Biochemist: The target is a putative pre-16S rRNA nuclease from Gammaproteobacteria.

Target sequence: MPTYLGFDHGEKRVGVALGDDLTGSARPLPALADGDWTAVERLIREWRPAALIVGLPLNEDGGEQRATTAARRFAAQLTQRYGLPVHQVDERYSSRAADDALREARSSGRMNRRVRKGDRDAHSARVILEQWLAGDV

Starting minibinder sequence: PSLRYRRLRAFIDGVTAMKNDFFDRMEGLLRRSGASPEAVEANRALHRGADRALLAIMATLDAAVRRLDAEERRRQ

In silico complex, binder last:
Amino acid sequence: MPTYLGFDHGEKRVGVALGDDLTGSARPLPALADGDWTAVERLIREWRPAALIVGLPLNEDGGEQRATTAARRFAAQLTQRYGLPVHQVDERYSSRAADDALREARSSGRMNRRVRKGDRDAHSARVILEQWLAGDV
Amino acid sequence: PSLRYRRLRAFIDGVTAMKNDFFDRMEGLLRRSGASPEAVEANRALHRGADRALLAIMATLDAAVRRLDAEERRRQ
């Protein structure tokens, strides 16, 4: 059954998620340091994903920003290094869904600790990947 | 989709959520208790193993249910 890796590229850290077509769901993996291509290669060897999904952090009006350029460069590096299909997904939609998912997780008791920035980034990658698997993006 | 397949999907979704919740709660407990980085990594390794095992089993069940549904359609 095909698996997929999702990425939420940030300036210093990259949020990562693992998902699959069978469940249509994703889970967060530990974040990577930006530029840690050894760690990315290890994930690709381990999971042999059918495709890679990268979030595009656009402005609310759809305009590009510095983070958008960095995410596009990251996606290009993935294509160049590994030759796998890379899909870029509009994050404006996913960031709000990630916030909602974190609030629900806390209210249900699944996440009792204070929400950290890293947790939001990991949930963003998970939400992006789940939306892509569902065909919403 | 058949009733059989919808029930399988609900089971798959429920088990996947329970598995993820278990390992998340275990990691949280290990970190709050001051467990070593090695212990946290061992829990993460168990989670990766569970991902592989459950995906393989669930893919087998999905294929079997799809075959049964296809056989029933041919008989009708």

Structural biologist: All the structures and binding effects we discuss are computed predictions, not measurements.

Biochemist: Each candidate is made from, and compared with, the best design so far, which we call the reference. Would D to W at binder position 51 mature affinity?

Structural biologist: D51, in helix 2, forms a salt bridge with target R27 and rests against target W47. No, the replacement erodes predicted affinity. The candidate cannot be placed reliably, but losing the charge pair is a plausible cause.

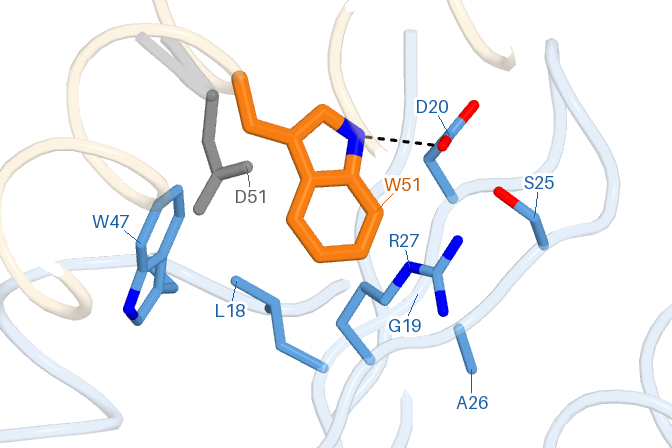
D to W at position 51, with the old side chain gray, the new one orange and target residues, including L18, R27 and W47, blue. Dashes in these pictures mark polar contacts in a single prediction; a bond that most other predictions lack is treated as absent in the text.

Biochemist: Does M to Q at position 58 improve binding?

Structural biologist: M58, in helix 2, only grazes target L22. No, predicted binding gets worse. The new contacts are uncertain, though a polar amide may suit that leucine less than methionine does.

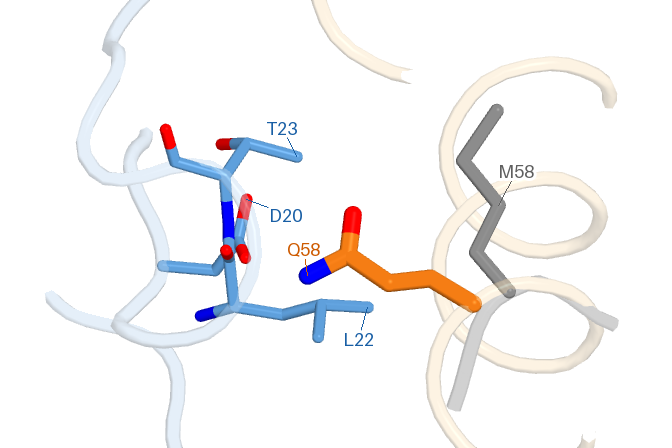
M to Q at position 58, overlaid on the reference pose near target D20, L22 and T23.

Biochemist: Compared with the reference, does H to Q at position 47 bind better?

Structural biologist: H47, in helix 2, lies against target R27 and hydrogen-bonds to it. No, modelled binding declines, with no dependable arrangement. Glutamine can also hydrogen-bond, so histidine's particular geometry may matter.

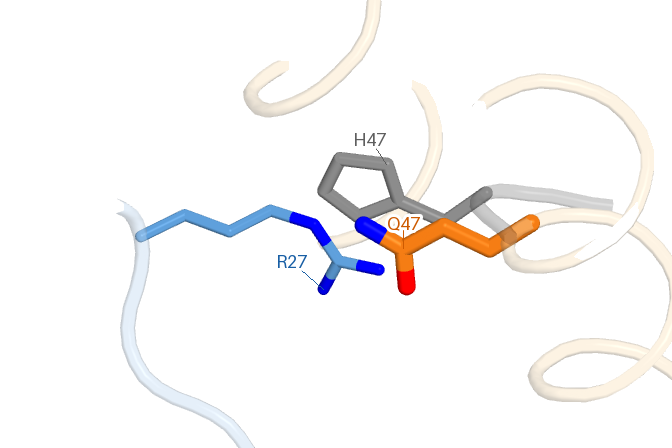
H to Q at position 47, beside target R27.

Biochemist: Is H to W at position 47 worth synthesizing for tighter binding?

Structural biologist: This exchanges the same partner of target R27 for a larger ring. No, it is expected to bind worse. Its placement is unresolved; tryptophan may be too bulky to reproduce the hydrogen bond.

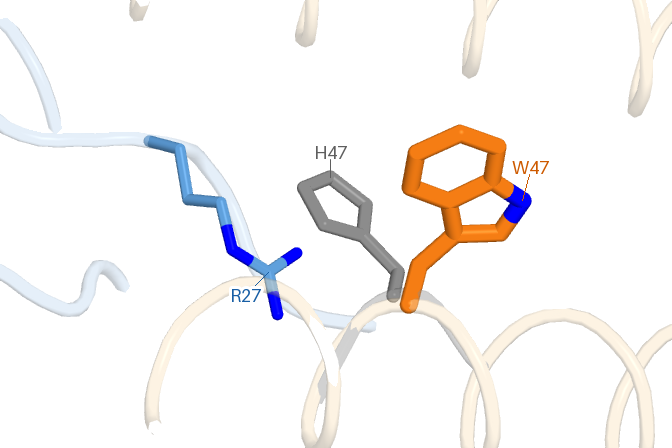
H to W at position 47, overlaid on the reference pose near target R27.

Biochemist: How would you characterise R to Y at position 52?

Structural biologist: R52, in helix 2, makes a salt bridge with target E46 and leans on target W47. The prediction is unfavourable: binding suffers. No trustworthy complex emerges, but tyrosine lacks the positive charge that probably holds the glutamate.

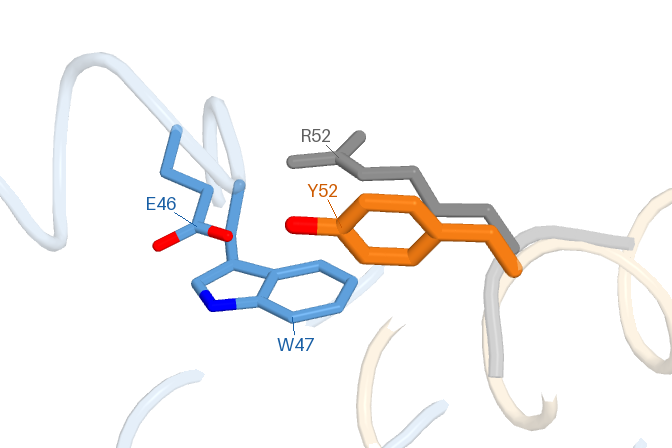
R to Y at position 52, overlaid on the reference pose near target E46 and W47.

Biochemist: Does D to V at position 62 disrupt association?

Structural biologist: D62, in helix 2, touches target L22. Yes, predicted association is disrupted, and the binder's position is uncertain. The contacts do not explain this, since a nonpolar residue seems reasonable beside leucine. Valine's short, branched shape may suit this helical site poorly.

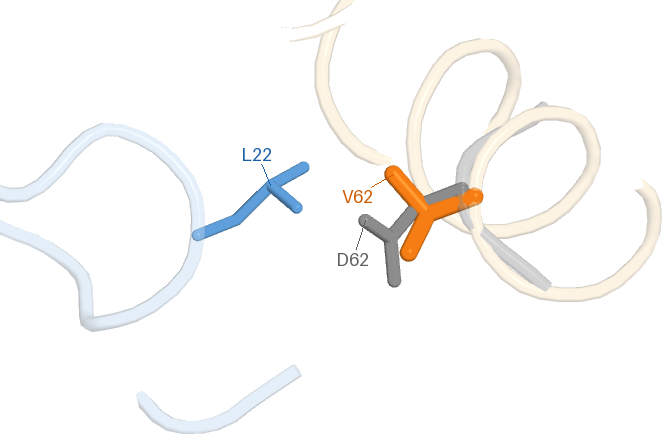
D to V at position 62, overlaid on the reference pose near target L22.

Biochemist: Would R to T at position 9 count as affinity maturation?

Structural biologist: R9, in helix 1, hydrogen-bonds to the backbone of target L22. No, computed affinity falls. There is no reliable structure to inspect, but threonine is probably too short to reach that backbone.

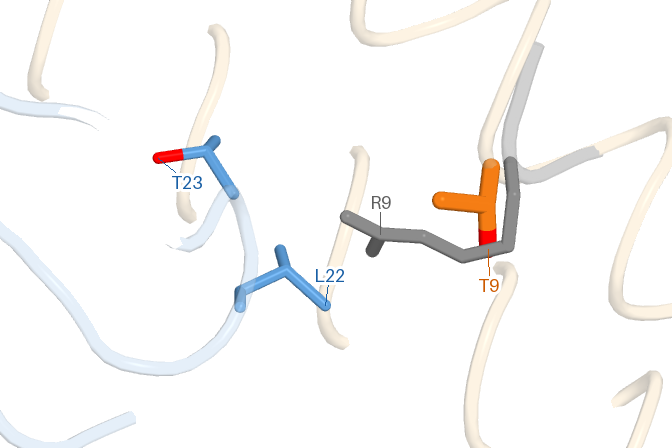
R to T at position 9, overlaid on the reference pose near target L22 and T23.

Biochemist: Does N to D at position 20 improve binding?

Structural biologist: N20, in helix 1, sits against target R27. No, it makes predicted binding worse and leaves the docking unclear. An acid beside arginine sounds attractive, so the contacts offer no ready explanation.

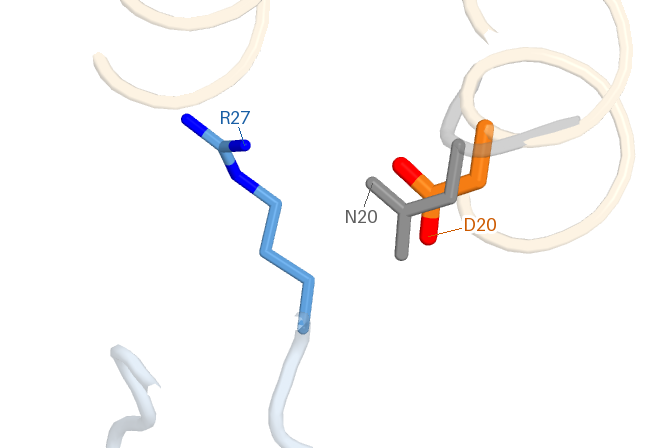
N to D at position 20, overlaid on the reference pose near target R27.

Biochemist: Does R to V at position 44 bind better than the reference?

Structural biologist: R44, in helix 2, rests on target P30. No, modelled binding declines, so the starting design remains the reference. The new geometry is uncertain, but valine may lack the reach to cover the proline.

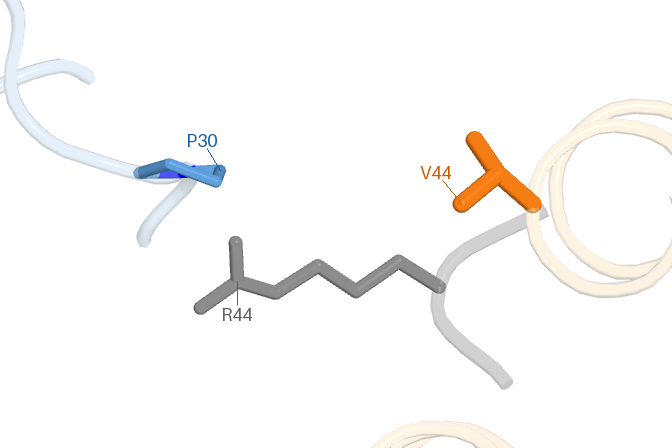
R to V at position 44, beside target P30.

Biochemist: If I want tighter binding, is D to R at position 13 worth making?

Structural biologist: D13, in helix 1, just brushes target T23. Yes, likely so: predicted binding is far better, and this candidate becomes the reference. R13 lies along T23 and hydrogen-bonds to its backbone, suggesting that a long donor reaches a carbonyl that aspartate cannot use. Elsewhere, binder Y5 gains contact with target L22, binder L55 and D62 lose it, and L55 picks up target T3 and W47.

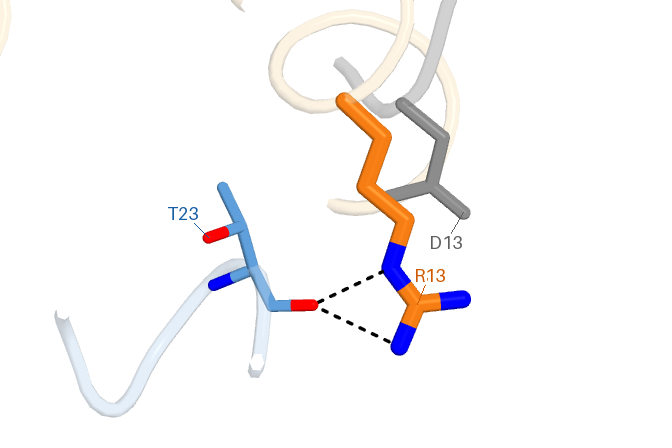
D to R at position 13, beside target T23.

Biochemist: What is the effect of D to N at position 51?

Structural biologist: In this reference, D51 touches target L18, R27 and W47 and keeps its salt bridge to R27. The effect is strongly unfavourable: predicted binding suffers greatly, with no credible placement. Asparagine is nearly the same size, which points to the negative charge as the important feature.

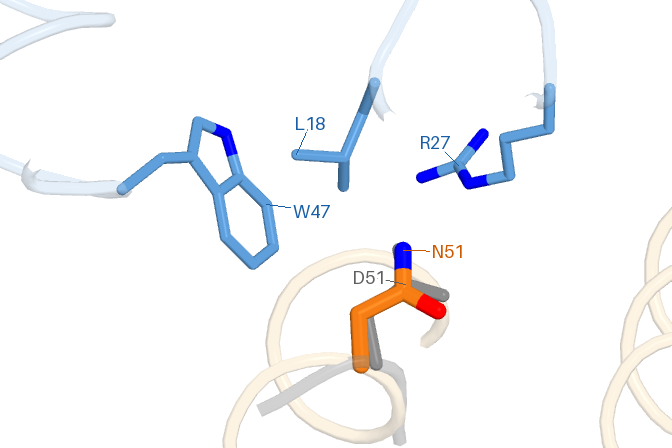
D to N at position 51, overlaid on the reference pose near target L18, R27 and W47.

Biochemist: Does A to S at position 59 disrupt association?

Structural biologist: A59, in helix 2, contacts target M1. No, modelled association is essentially unaffected, and the reference stands. Serine keeps the contact and adds a hydrogen bond to the M1 backbone, which may merely replace one with water.

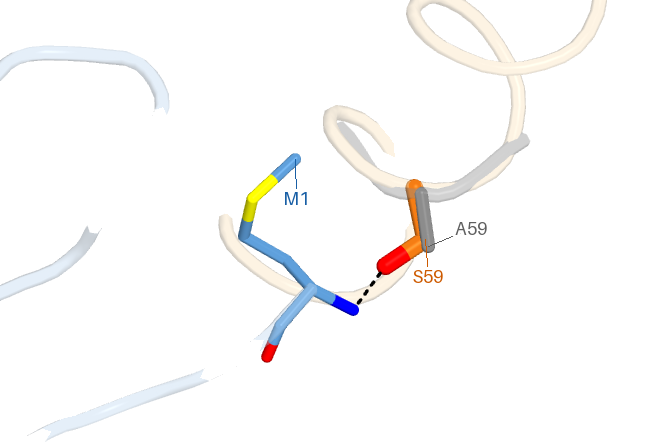
A to S at position 59, beside target M1.

Biochemist: Would N to W at position 20 mature affinity?

Structural biologist: N20 still lies against target R27. No, predicted affinity drops sharply. The binder has no well-defined position, but a large indole could crowd R27, which binder H47 and D51 also engage.

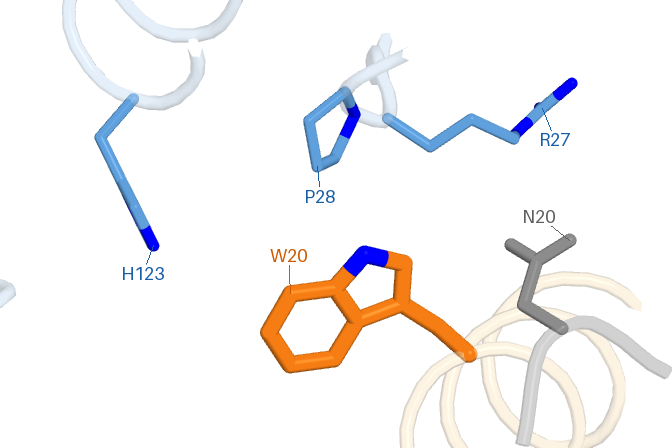
N to W at position 20, with target R27, P28 and H123.

Biochemist: Does I to L at position 12 improve binding?

Structural biologist: I12, in helix 1, touches target L22 and T23. Yes, computed binding improves, and the replacement joins R13 in the reference. L12 keeps only the L22 contact, while binder M58 shifts from target D20 to T23. Leucine's different branching may let the helices settle better around this target loop.

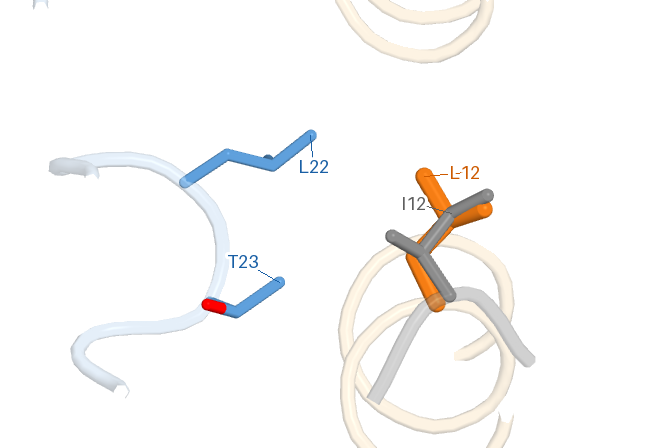
I to L at position 12, with target L22 and T23.

Biochemist: Against that reference, does A to E at position 59 bind better?

Structural biologist: The alanine again rests on target M1. No, predicted binding is on a par, so alanine stays. Glutamate touches M1 and hydrogen-bonds to its backbone, and binder M58 regains target D20. The target's chain end may be too mobile to reward an extra bond.

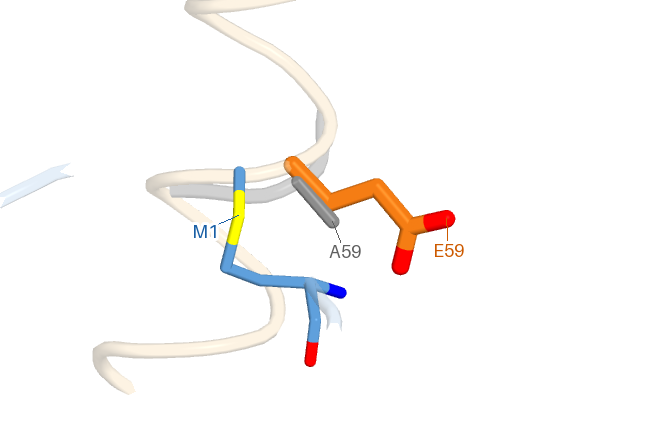
A to E at position 59, beside target M1.

Biochemist: Is N to H at position 20 worth synthesizing for tighter binding?

Structural biologist: The asparagine's partner remains target R27. No, this candidate is expected to bind worse. Histidine still touches R27, so the contacts do not account for the loss. Taken with aspartate and tryptophan, it suggests that a small, neutral amide fits best.

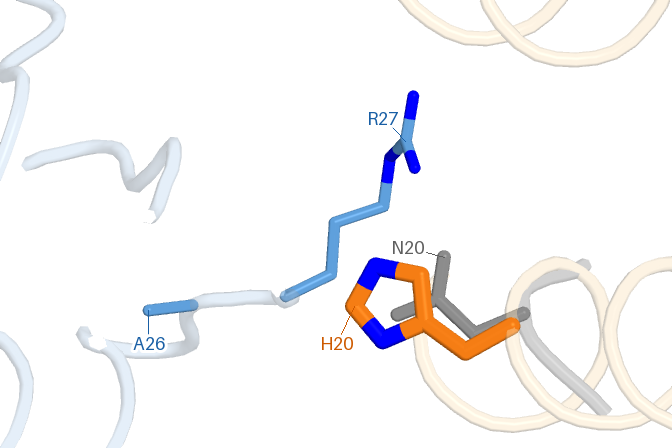
N to H at position 20, with target A26 and R27.

Biochemist: How would you characterise D to L at position 62?

Structural biologist: D62 now lies against target M1. The prediction is favourable: binding improves, and L62 enters the reference. It meets target L22, plausibly making a nonpolar contact beyond valine's reach, although the valine candidate has a different background. Binder R9 gains contact with target T23 and a hydrogen bond to its backbone, and binder R13 bonds to the backbone of target G24. Meanwhile binder Y5 loses target L22, and binder L55 loses target T3 and W47, so the benefit may reflect a wider adjustment.

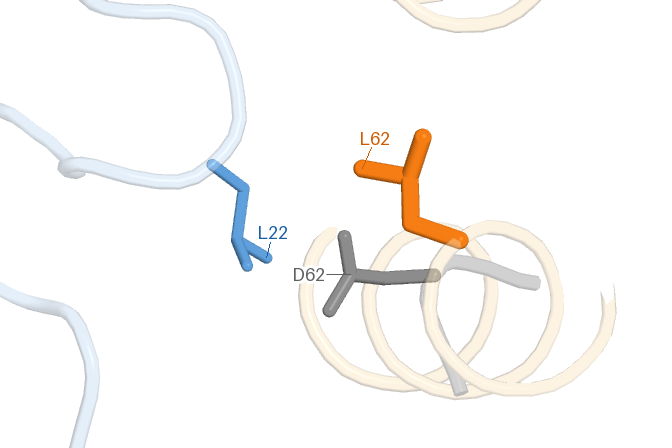
D to L at position 62 beside target L22, with the old binder overlaid on the new pose.

Biochemist: Does A to I at position 59 disrupt association?

Structural biologist: Here A59 makes only glancing contact with target L22. No, predicted association is about the same, and the reference is unchanged. Isoleucine reaches target P2 and binder L55 regains target T3, but binder R52 loses a hydrogen bond to the backbone of target E46. These shifts may cancel, or the position may simply contribute little.

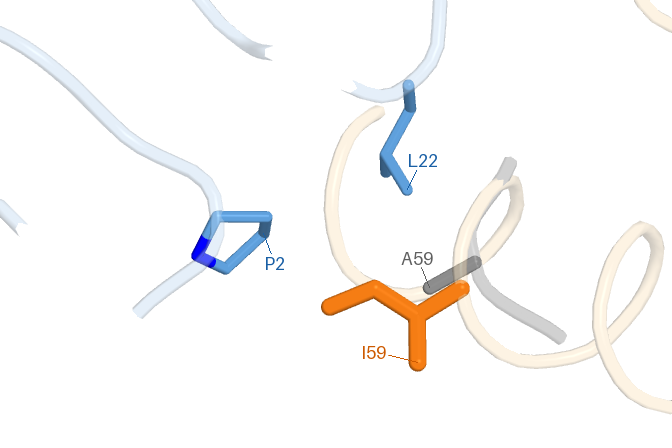
A to I at position 59, with target P2 and L22.

Biochemist: Would H to F at position 47 be an affinity-maturing replacement?

Structural biologist: H47 still touches and hydrogen-bonds to target R27. No, it erodes predicted affinity severely. Phenylalanine hardly reaches R27 and has no ring nitrogen to accept a hydrogen bond. Together with glutamine and tryptophan, this suggests the site needs both histidine's shape and its polarity.

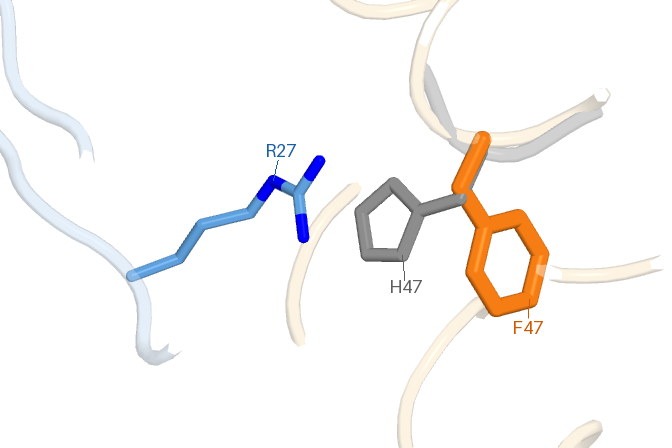
H to F at position 47, beside target R27.

Biochemist: Which design is best overall?

Structural biologist: The one carrying I to L at position 12, D to R at position 13 and D to L at position 62. It is predicted to bind far better than the start, with a confidently modelled interface.

Its sequence is: PSLRYRRLRAFLRGVTAMKNDFFDRMEGLLRRSGASPEAVEANRALHRGADRALLAIMATLLAAVRRLDAEERRRQ

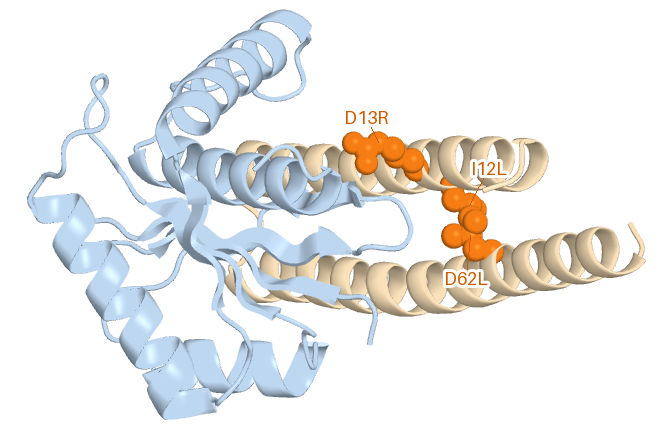
The whole final complex, with the target pale blue, the binder pale orange and the side chains that differ from the start as orange spheres.

Biochemist: So what does this target want from a binder?

Structural biologist: Around target L22 to S25, the predictions favour long hydrogen-bond donors backed by nonpolar side chains. Binder R9 bonds to the backbone of L22 and T23, and binder R13 to the backbone of T23 and G24, as well as to S25. Leucine at binder positions 12 and 62 and methionine at 58 are preferred beside that stretch.

At target R27, they favour a negative charge from binder D51, a hydrogen-bonding ring from H47 and a small neutral amide from N20. Binder R48 and R52 pair with target E46 and lie against target W47, though no candidate tests R48, and binder R44 covers target P30.

The predictions argue most strongly against neutralising binder D51, putting phenylalanine at 47 or placing tryptophan at 20. They also discourage giving up the arginines at 9, 44 and 52, or using glutamine at 58 or valine at 62. Position 59 tolerates small, acidic and branched side chains, but its extra contacts bring no predicted gain.